Fitting a nanobody to a Vibrio PRD domain

The target, a PRD domain-containing protein from Vibrio, offers a largely helical surface where oily side chains lie among acidic and basic ones. A binder must cover the oily patches without stranding charged groups away from water or a partner. All structures and binding outcomes here are computed, not measured.

The target sequence: MVETMKERMKMLLKAGVISQCAHNIALMATEALEKEWVVDIQSDQVQMAMTHFARAIDRIQLGNEISEGLDSEIFAEIKEDECYPLIQAMNKKLCDFTKIETIPDAENSFFISNLYAMYLERT

The starting nanobody: EVQLVESGGGVVQPGGSLRLSCVASRISSGLIYSAWYRQTPGNQRDWLATIDYLGFAFYADSVKGRFTVSRDNAKNTVYLQMNSLRPEDTALYYCRDGLRGYWGQGTLVTVSS

The predicted pose of the binder on its target:
């Protein structure tokens, strides 16, 4: 059973799991992904990725960012993939929506891994 | 290619509990996030729960409150704790690797008296 992204984000906001700011940014990110990558925004993969993105925004804005990022060997595998420049471009666009001047490397590594997973699913 | 191995299935009476495990075969590929699904004969796989690398989890309404997903990153393992089992929970249970979309072969859970 897959819930719509708007309903999912609204439930998380109502339950206090994410802030209004994170909710709005996650919906902007979802629209960009749907339009540019033509992903199925109803899939559990996109819903998980956007939930993670929203919660990470809140962590960063509260000064509670994670200190340990994605395993370095796994991250290296992602960077070696031919699609990595496309992942980087989308990552920059989504991070720009946040208006956060500097996204911590540890948090960004998971943003990149989630985008990578979504990119692979579409192919 | 990463292989996922589910285990912990078996026969249990209604009201009972089981804990399923999902282990990735290659440590370098890890489980970035994992989802649990189940399938009865002739039907599509139903999503049950998802957990990310940091331990944040969410659940389908049908299992919320009865099932708990957790993970042990040191063991590259994800668990599904199933409580208050009902006959309709009888199914083949699968985990799915969220990074690459891999599926395990499944572990059978039978709830019957």
């Amino acid at each position: 059973m897959v819930e719509t992204m708007k309903e999912r984000m609204k439930m998380l906001l109502k339950a206090g799991v994410i802030s209004q700011c994170a909710h709005n940014i996650a919906l902007m990110a979802t629209e960009a992904l749907e339009k540019e990558w033509v992903v199925d925004i109803q899939s559990d993969q996109v819903q998980m990725a956007m939930t993670h993105f929203a919660r990470a925004i809140d962590r960063i804005q509260l000064g509670n960012e994670i200190s340990e990022g994605l395993d370095s060997e796994i991250f290296a595998e992602i960077k070696e993939d031919e699609c990595y420049p496309l992942i980087q471009a989308m990552n920059k666009k989504l991070c720009d929506f946040t208006k956060i001047e500097t996204i911590p490397d540890a948090e960004n590594s998971f943003f990149i891994s989630n985008l990578y997973a979504m990119y692979l699913e579409r192919t | 290619e990463v292989q996922l191995v589910e285990s912990g299935g078996g026969v249990v009476q209604p009201g009972g509990s089981l804990r399923l495990s999902c282990v990735a075969s290659r440590i370098s590929s890890g489980l970035i996030y994992s989802a649990w699904y189940r399938q009865t004969p002739g039907n599509q796989r139903d999503w049950l729960a998802t957990i990310d690398y940091l331990g944040f989890a969410f659940y389908a309404d049908s299992v919320k409150g009865r099932f708990t997903v957790s993970r042990d990153n040191a063991k590259n393992t994800v668990y599904l704790q199933m409580n208050s089992l009902r006959p309709e929970d009888t199914a083949l249970y699968y985990c799915r690797d969220g990074l690459r979309g891999y599926w395990g072969q499944g572990t059978l859970v039978t709830v019957s008296s």

Numbering runs sequentially along each chain, not by an antibody scheme. Each round edits the reference, the best nanobody so far, and is compared with it.

Q: Round 1 makes L99->R in CDR3, where leucine grazes target I74, S113, Y116, A117 and L120. Is the predicted effect on affinity positive, negative or null?

A: Strongly negative, so the reference stands. The variant cannot be placed reliably on the target. A long, charged side chain probably suits this mostly nonpolar patch poorly.

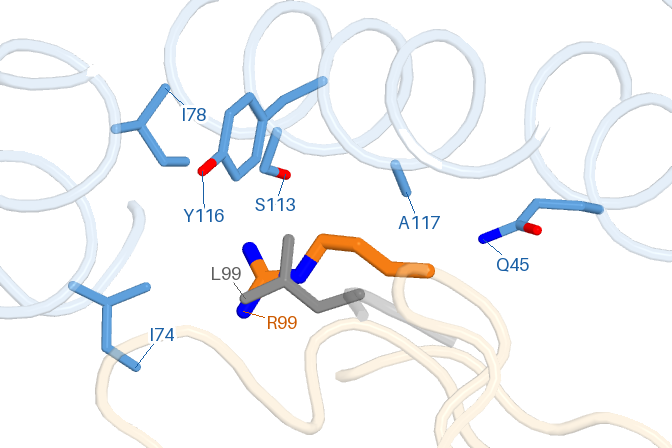
L99->R, superposed on the earlier pose near target I74, Y116 and A117, with the old side chain gray, the new orange and target residues blue. These views use one predicted model apiece and draw its polar contacts as dashes; the text goes by what most predictions agree on, which may be fewer bonds.

Q: Round 2 makes Y33->P in CDR1. The tyrosine hydrogen-bonds to target Q45 and rests against Q45 and M48. Is the modelled interaction likely to be reinforced?

A: Yes, greatly, and this becomes the reference. Proline makes no consistent contact, and binder I32 leaves target L70, so contacts do not explain the gain. Proline may stiffen the loop or relieve crowding.

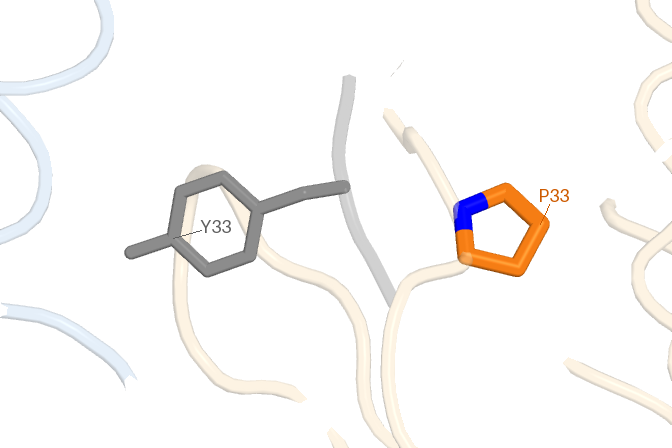
Y33->P, with the designs superposed and no target residue near enough to draw.

Q: Round 3 makes L54->D in CDR2, where leucine lies against target H52 and I66. Does this weaken or strengthen predicted binding?

A: It weakens it, and the edit is dropped. Aspartate forms salt bridges with target R55 and R59 but leaves I66. Binder D52 loses its own bridge to R55, and binder Y37 and T50 lose hydrogen bonds to target D44. In this setting, the losses seem to outweigh the new pairings.

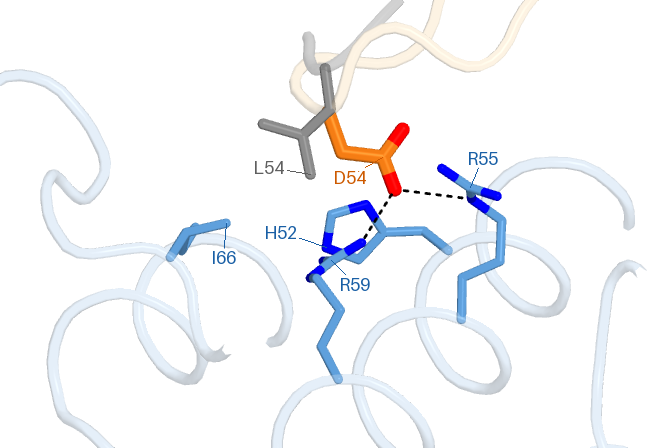
L54->D among target H52, R55, R59 and I66.

Q: Round 4 makes G98->N in CDR3, where glycine only brushes target Q45 and A117. Is binding predicted to be tighter, looser or the same?

A: Looser, so glycine stays. Asparagine hydrogen-bonds to target D44 and, through its backbone, to Q45. Those bonds may not repay the loss of glycine's backbone freedom.

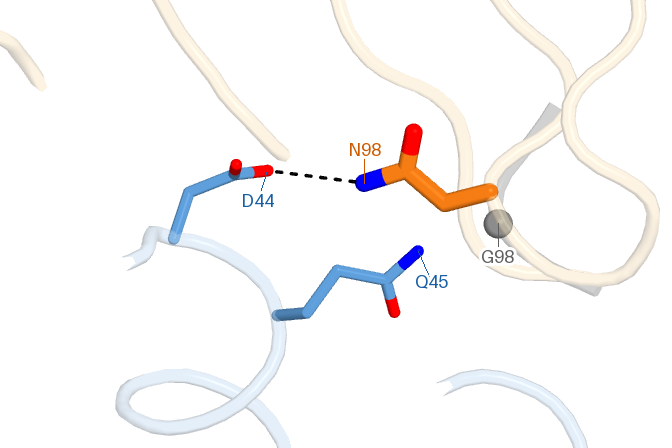
G98->N beside target D44 and Q45.

Q: Round 5 makes L99->F. Leucine now sits against target S113 and Y116. Is the variant a stronger predicted binder?

A: No, it is far weaker and is discarded. The ring reaches target I74 and I78 and keeps Y116, but loses S113. Being oily is apparently not enough; size and shape seem to matter too.

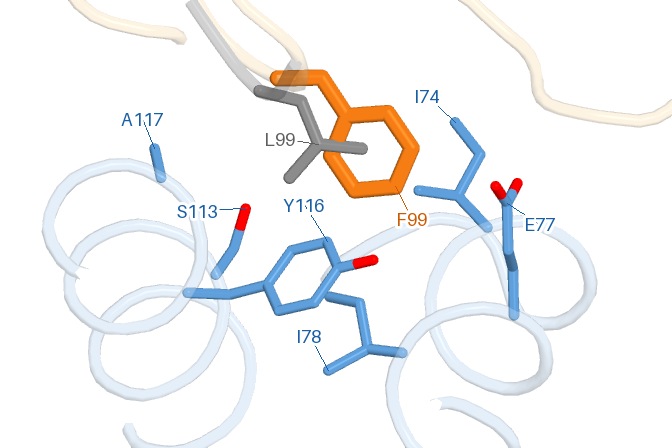
L99->F among target I74, I78, S113 and Y116.

Q: Round 6 makes L99->Y, replacing the same leucine against target S113 and Y116. What is the expected effect on affinity?

A: Strongly negative, and leucine stays. No dependable binding pose emerges. Like arginine and phenylalanine, tyrosine may be too large for this spot.

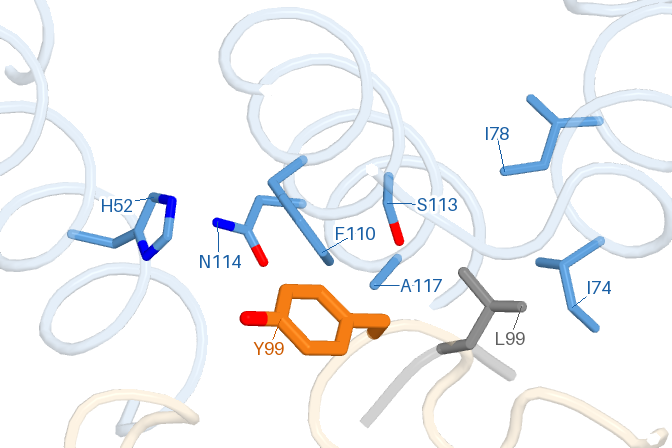
L99->Y near target I74, I78, F110 and S113.

Q: Round 7 makes F56->L/L99->R. In CDR2, F56 covers target V17, T51 and R55, while L99 meets target S113 and Y116. Is the pair likely to reinforce the modelled interaction?

A: No, it badly undermines it, and neither edit is kept. The pose is again uncertain. L99->R alone did similar harm earlier, so little can be concluded about F56->L.

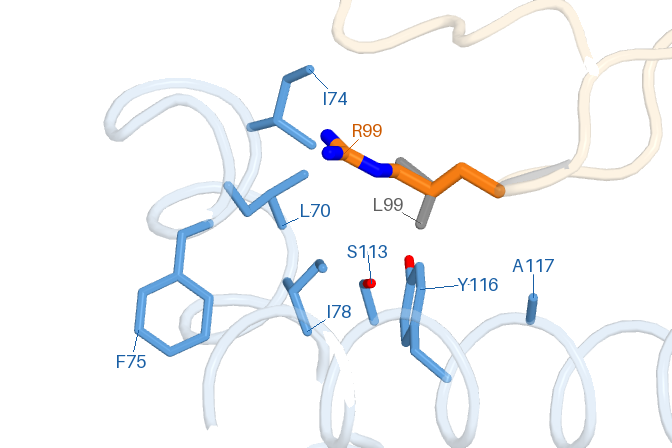
L99->R, superposed on the earlier pose near target I74, I78 and Y116.

Q: Round 8 makes F58->L in CDR2, where the ring contacts target R8, Q47 and M48. Does predicted binding weaken or strengthen?

A: It strengthens, giving a new reference. Leucine keeps target R8 and M48 and trades Q47 for T51. The smaller, branched side chain may settle more easily against the helix.

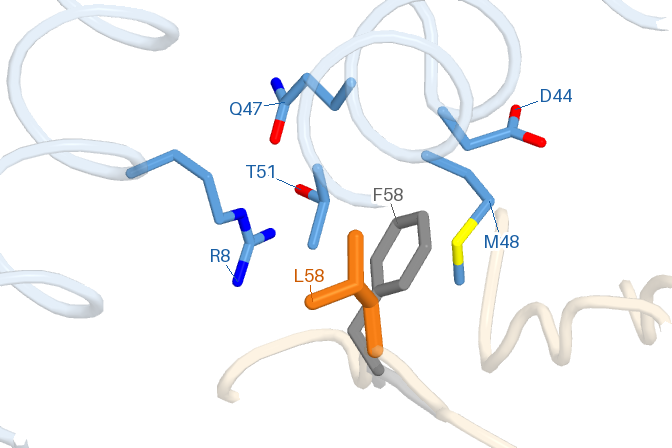
F58->L among target R8, Q47, M48 and T51.

Q: Round 9 makes S28->M at a CDR1 position with no consistent target contact. What is the computed verdict: tighter, looser or the same?

A: Looser, so serine stays. Methionine finds no lasting partner either, leaving the result unexplained by contacts.

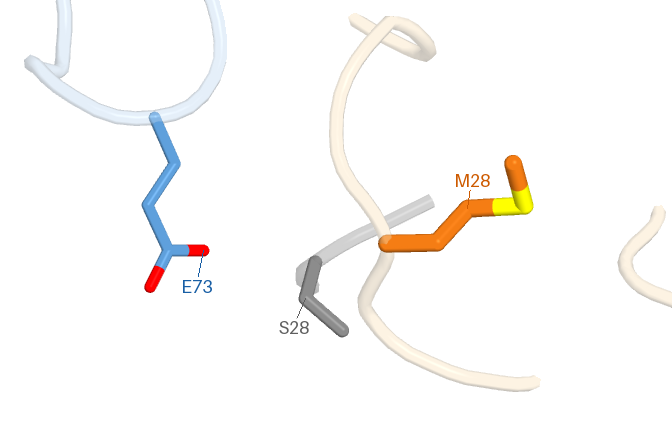
S28->M near target E73.

Q: Round 10 makes Y59->F in CDR2, where tyrosine just grazes target R8. Is this variant expected to bind more strongly?

A: No, it binds about as well, and the reference is unchanged. Phenylalanine has no regular target contact, suggesting that the hydroxyl contributes little.

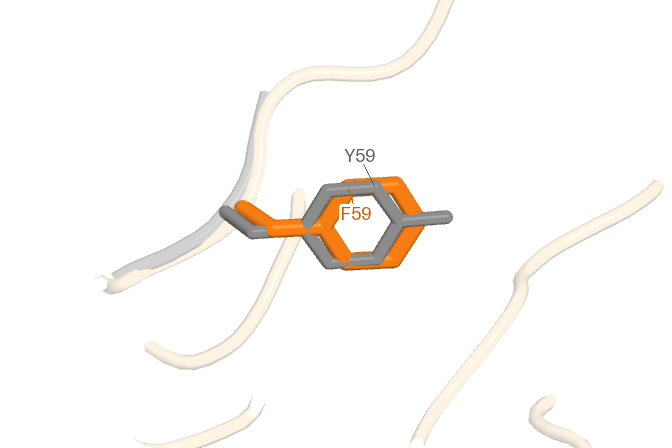
Y59->F, with no target residue near enough to draw.

Q: Round 11 makes G30->R/R100->S. G30 in CDR1 brushes target I74, and R100 in CDR3 forms a salt bridge with target E77. Is the predicted effect positive, negative or null?

A: Strongly negative, and both edits are dropped. R30 bridges to target E73 and E77 and leans on I74, while S100 loses contact. The new arginine may be no substitute for the old, or the loop may need its glycine; the pair cannot separate these.

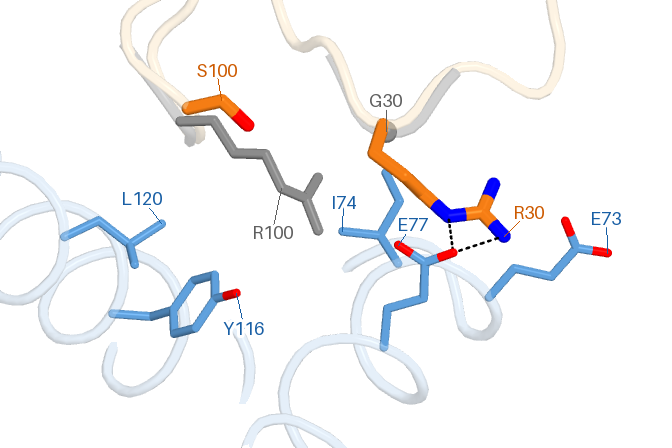
G30->R/R100->S near target E73, I74, E77 and Y116.

Q: Round 12 makes T50->L in CDR2. Threonine hydrogen-bonds to target D44 and touches M48. Is the modelled interaction likely to be reinforced?

A: No, it is severely undermined, so threonine stays. Leucine presses on both target residues but offers no hydrogen bond. Oily bulk against a carboxylate is probably costly.

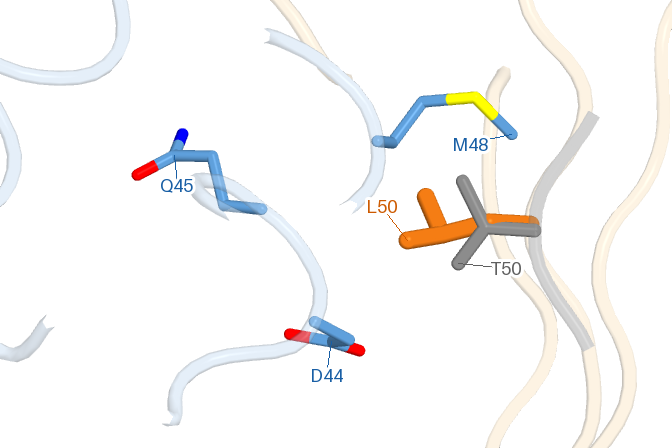
T50->L beside target D44, Q45 and M48.

Q: Round 13 makes T50->W/G98->M. T50 engages target D44 and M48, while G98 skims target A117. Does this weaken or strengthen computed binding?

A: It weakens it, and neither is kept. W50 lies on target M48 and T51 without the D44 hydrogen bond, and M98 spreads over D44, Q45 and M48. Binder D52 loses its hold on target M48 and H52. Added bulk may displace CDR2, though neither edit can be blamed alone.

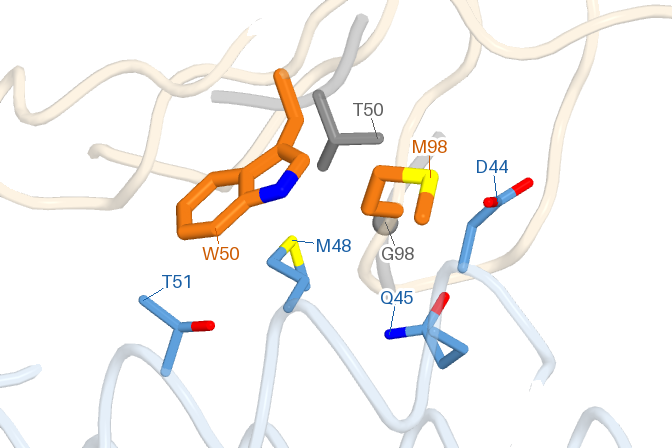
T50->W/G98->M around target D44, Q45, M48 and T51.

Q: Round 14 makes S34->A/L54->D. S34 in CDR1 has no regular target contact, while L54 rests on target H52, I66 and F110. Is predicted binding tighter, looser or the same?

A: Tighter, and both edits enter the reference. D54 takes over the bridge to target R55 from binder D52. A34 makes no lasting contact, but binder R26, I32 and P33 now meet target E77, F110 and M48 respectively, suggesting that CDR1 has resettled. L54->D alone hurt before position 58 changed, so context seems to matter, and neither edit earns sole credit.

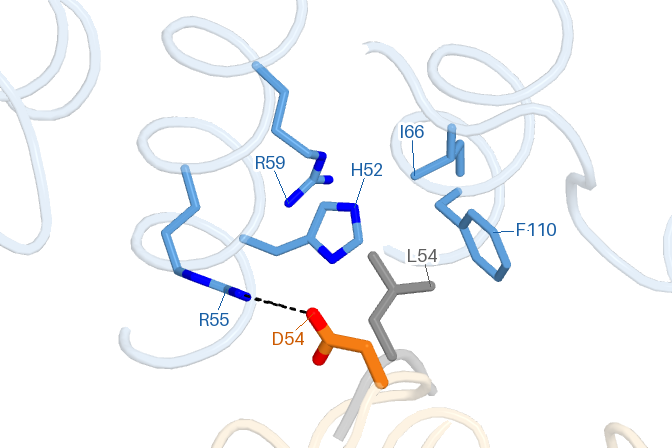
L54->D among target H52, R55, R59, I66 and F110.

Q: Round 15 makes Y59->R, replacing the tyrosine that grazes target R8. Is the variant a stronger predicted binder?

A: No, it binds about as well and is not adopted. Arginine also only skims target R8. This position probably lies too near the rim to matter much.

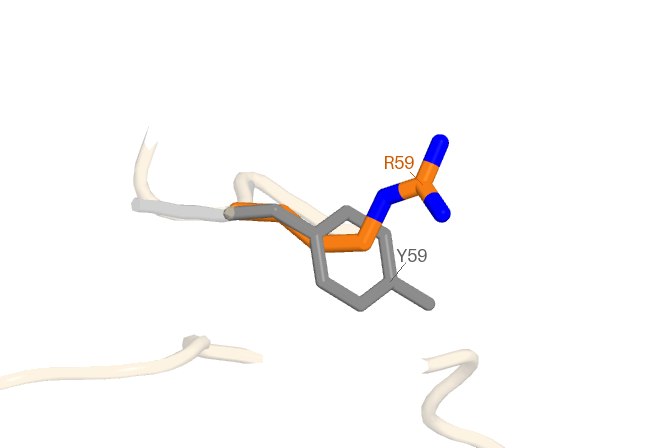
Y59->R, with no target residue near enough to draw.

Q: Round 16 makes R26->Y/L58->V. R26 in CDR1 pairs with target E77, and L58 contacts target R8 and M48. What is the expected effect on affinity?

A: Strongly negative, so the reference holds. Y26 merely brushes target I74, and the shorter V58 keeps M48 but misses R8. Losing the salt bridge, the reach or both could be responsible.

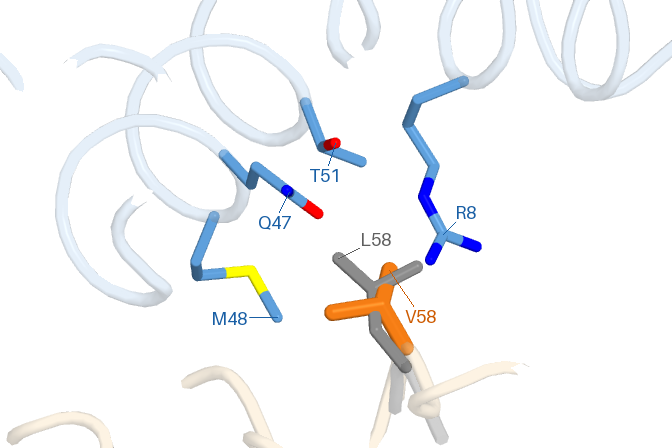
L58->V near target R8, Q47, M48 and T51.

Q: Round 17 makes Y59->T/G98->K. Y59 lightly touches target R8, and G98 lightly touches target Q45 and A117. Is the modelled interaction likely to be reinforced?

A: No, it is undermined, and both edits are dropped. T59 loses contact. K98 bridges to target D44 and hydrogen-bonds to Q45, but binder Y37 loses its D44 bond. Given the earlier tolerance at 59, lysine is the likelier cause, though this is not isolated.

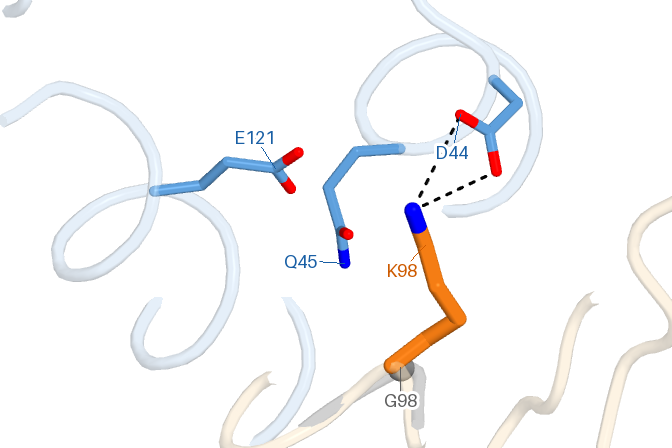
G98->K near target D44, Q45 and E121.

Q: Round 18 makes G98->T, replacing the glycine that skims target Q45 and A117. Does predicted binding weaken or strengthen?

A: It weakens, and glycine stays. Threonine touches the same residues just as lightly, while binder I32, P33 and L99 slip off target F110, M48 and Y116. Every variant replacing G98 fares worse, suggesting that the loop needs glycine's flexibility or small size.

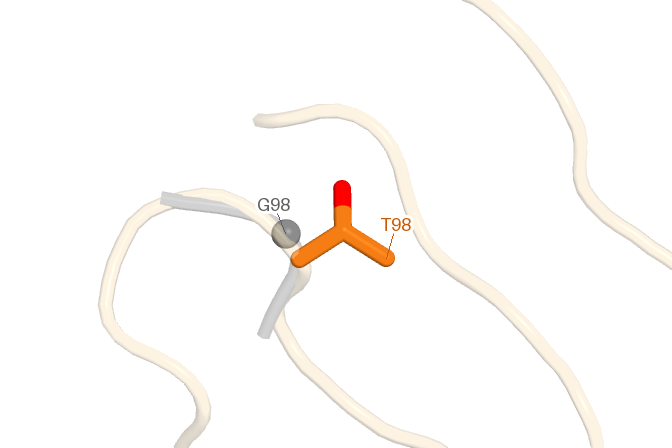
G98->T, with no target residue near enough to draw.

The best design overall comes from round 14 and carries Y33->P/S34->A/L54->D/F58->L. It is predicted to bind far better than the start, with a confidently modelled interface.

Its sequence: EVQLVESGGGVVQPGGSLRLSCVASRISSGLIPAAWYRQTPGNQRDWLATIDYDGFALYADSVKGRFTVSRDNAKNTVYLQMNSLRPEDTALYYCRDGLRGYWGQGTLVTVSS

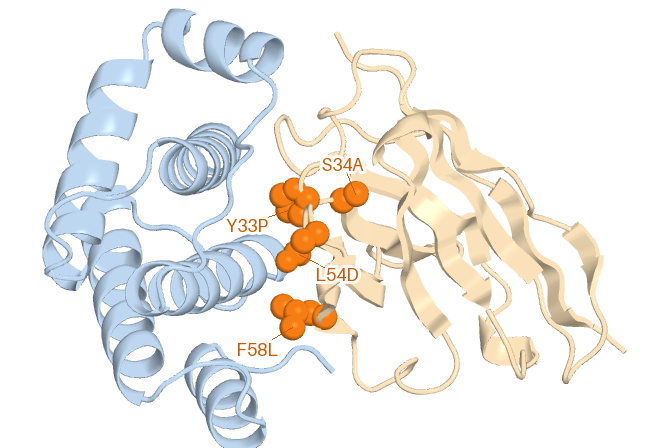
The final complex, with the target pale blue, the binder pale orange and side chains that differ from the start as orange spheres.

What does this target want? The predictions favor compact side chains around target M48: proline at binder 33, threonine at 50 and leucine at 58. They favor leucine at 99 against target Y116, with glycine beside it at 98. In the final model, the binder's aromatic Y53 covers target H52, I66 and F110, and its F56 covers target V17, T51 and R55.

Polar partners complete the modelled interface. Binder R26 and R100 pair with target E77, R96 with target E121, and framework Y37 with target D44. Aspartate at binder 54 meets target R55, but is favored only alongside A34 and L58. Position 59 appears tolerant.

The predictions argue against rings or arginine at 99, bulk at 50, a side chain at 98 and combinations that remove the arginines facing target E77. Extra hydrogen bonds or salt bridges do not by themselves improve predicted binding, so check what each edit displaces.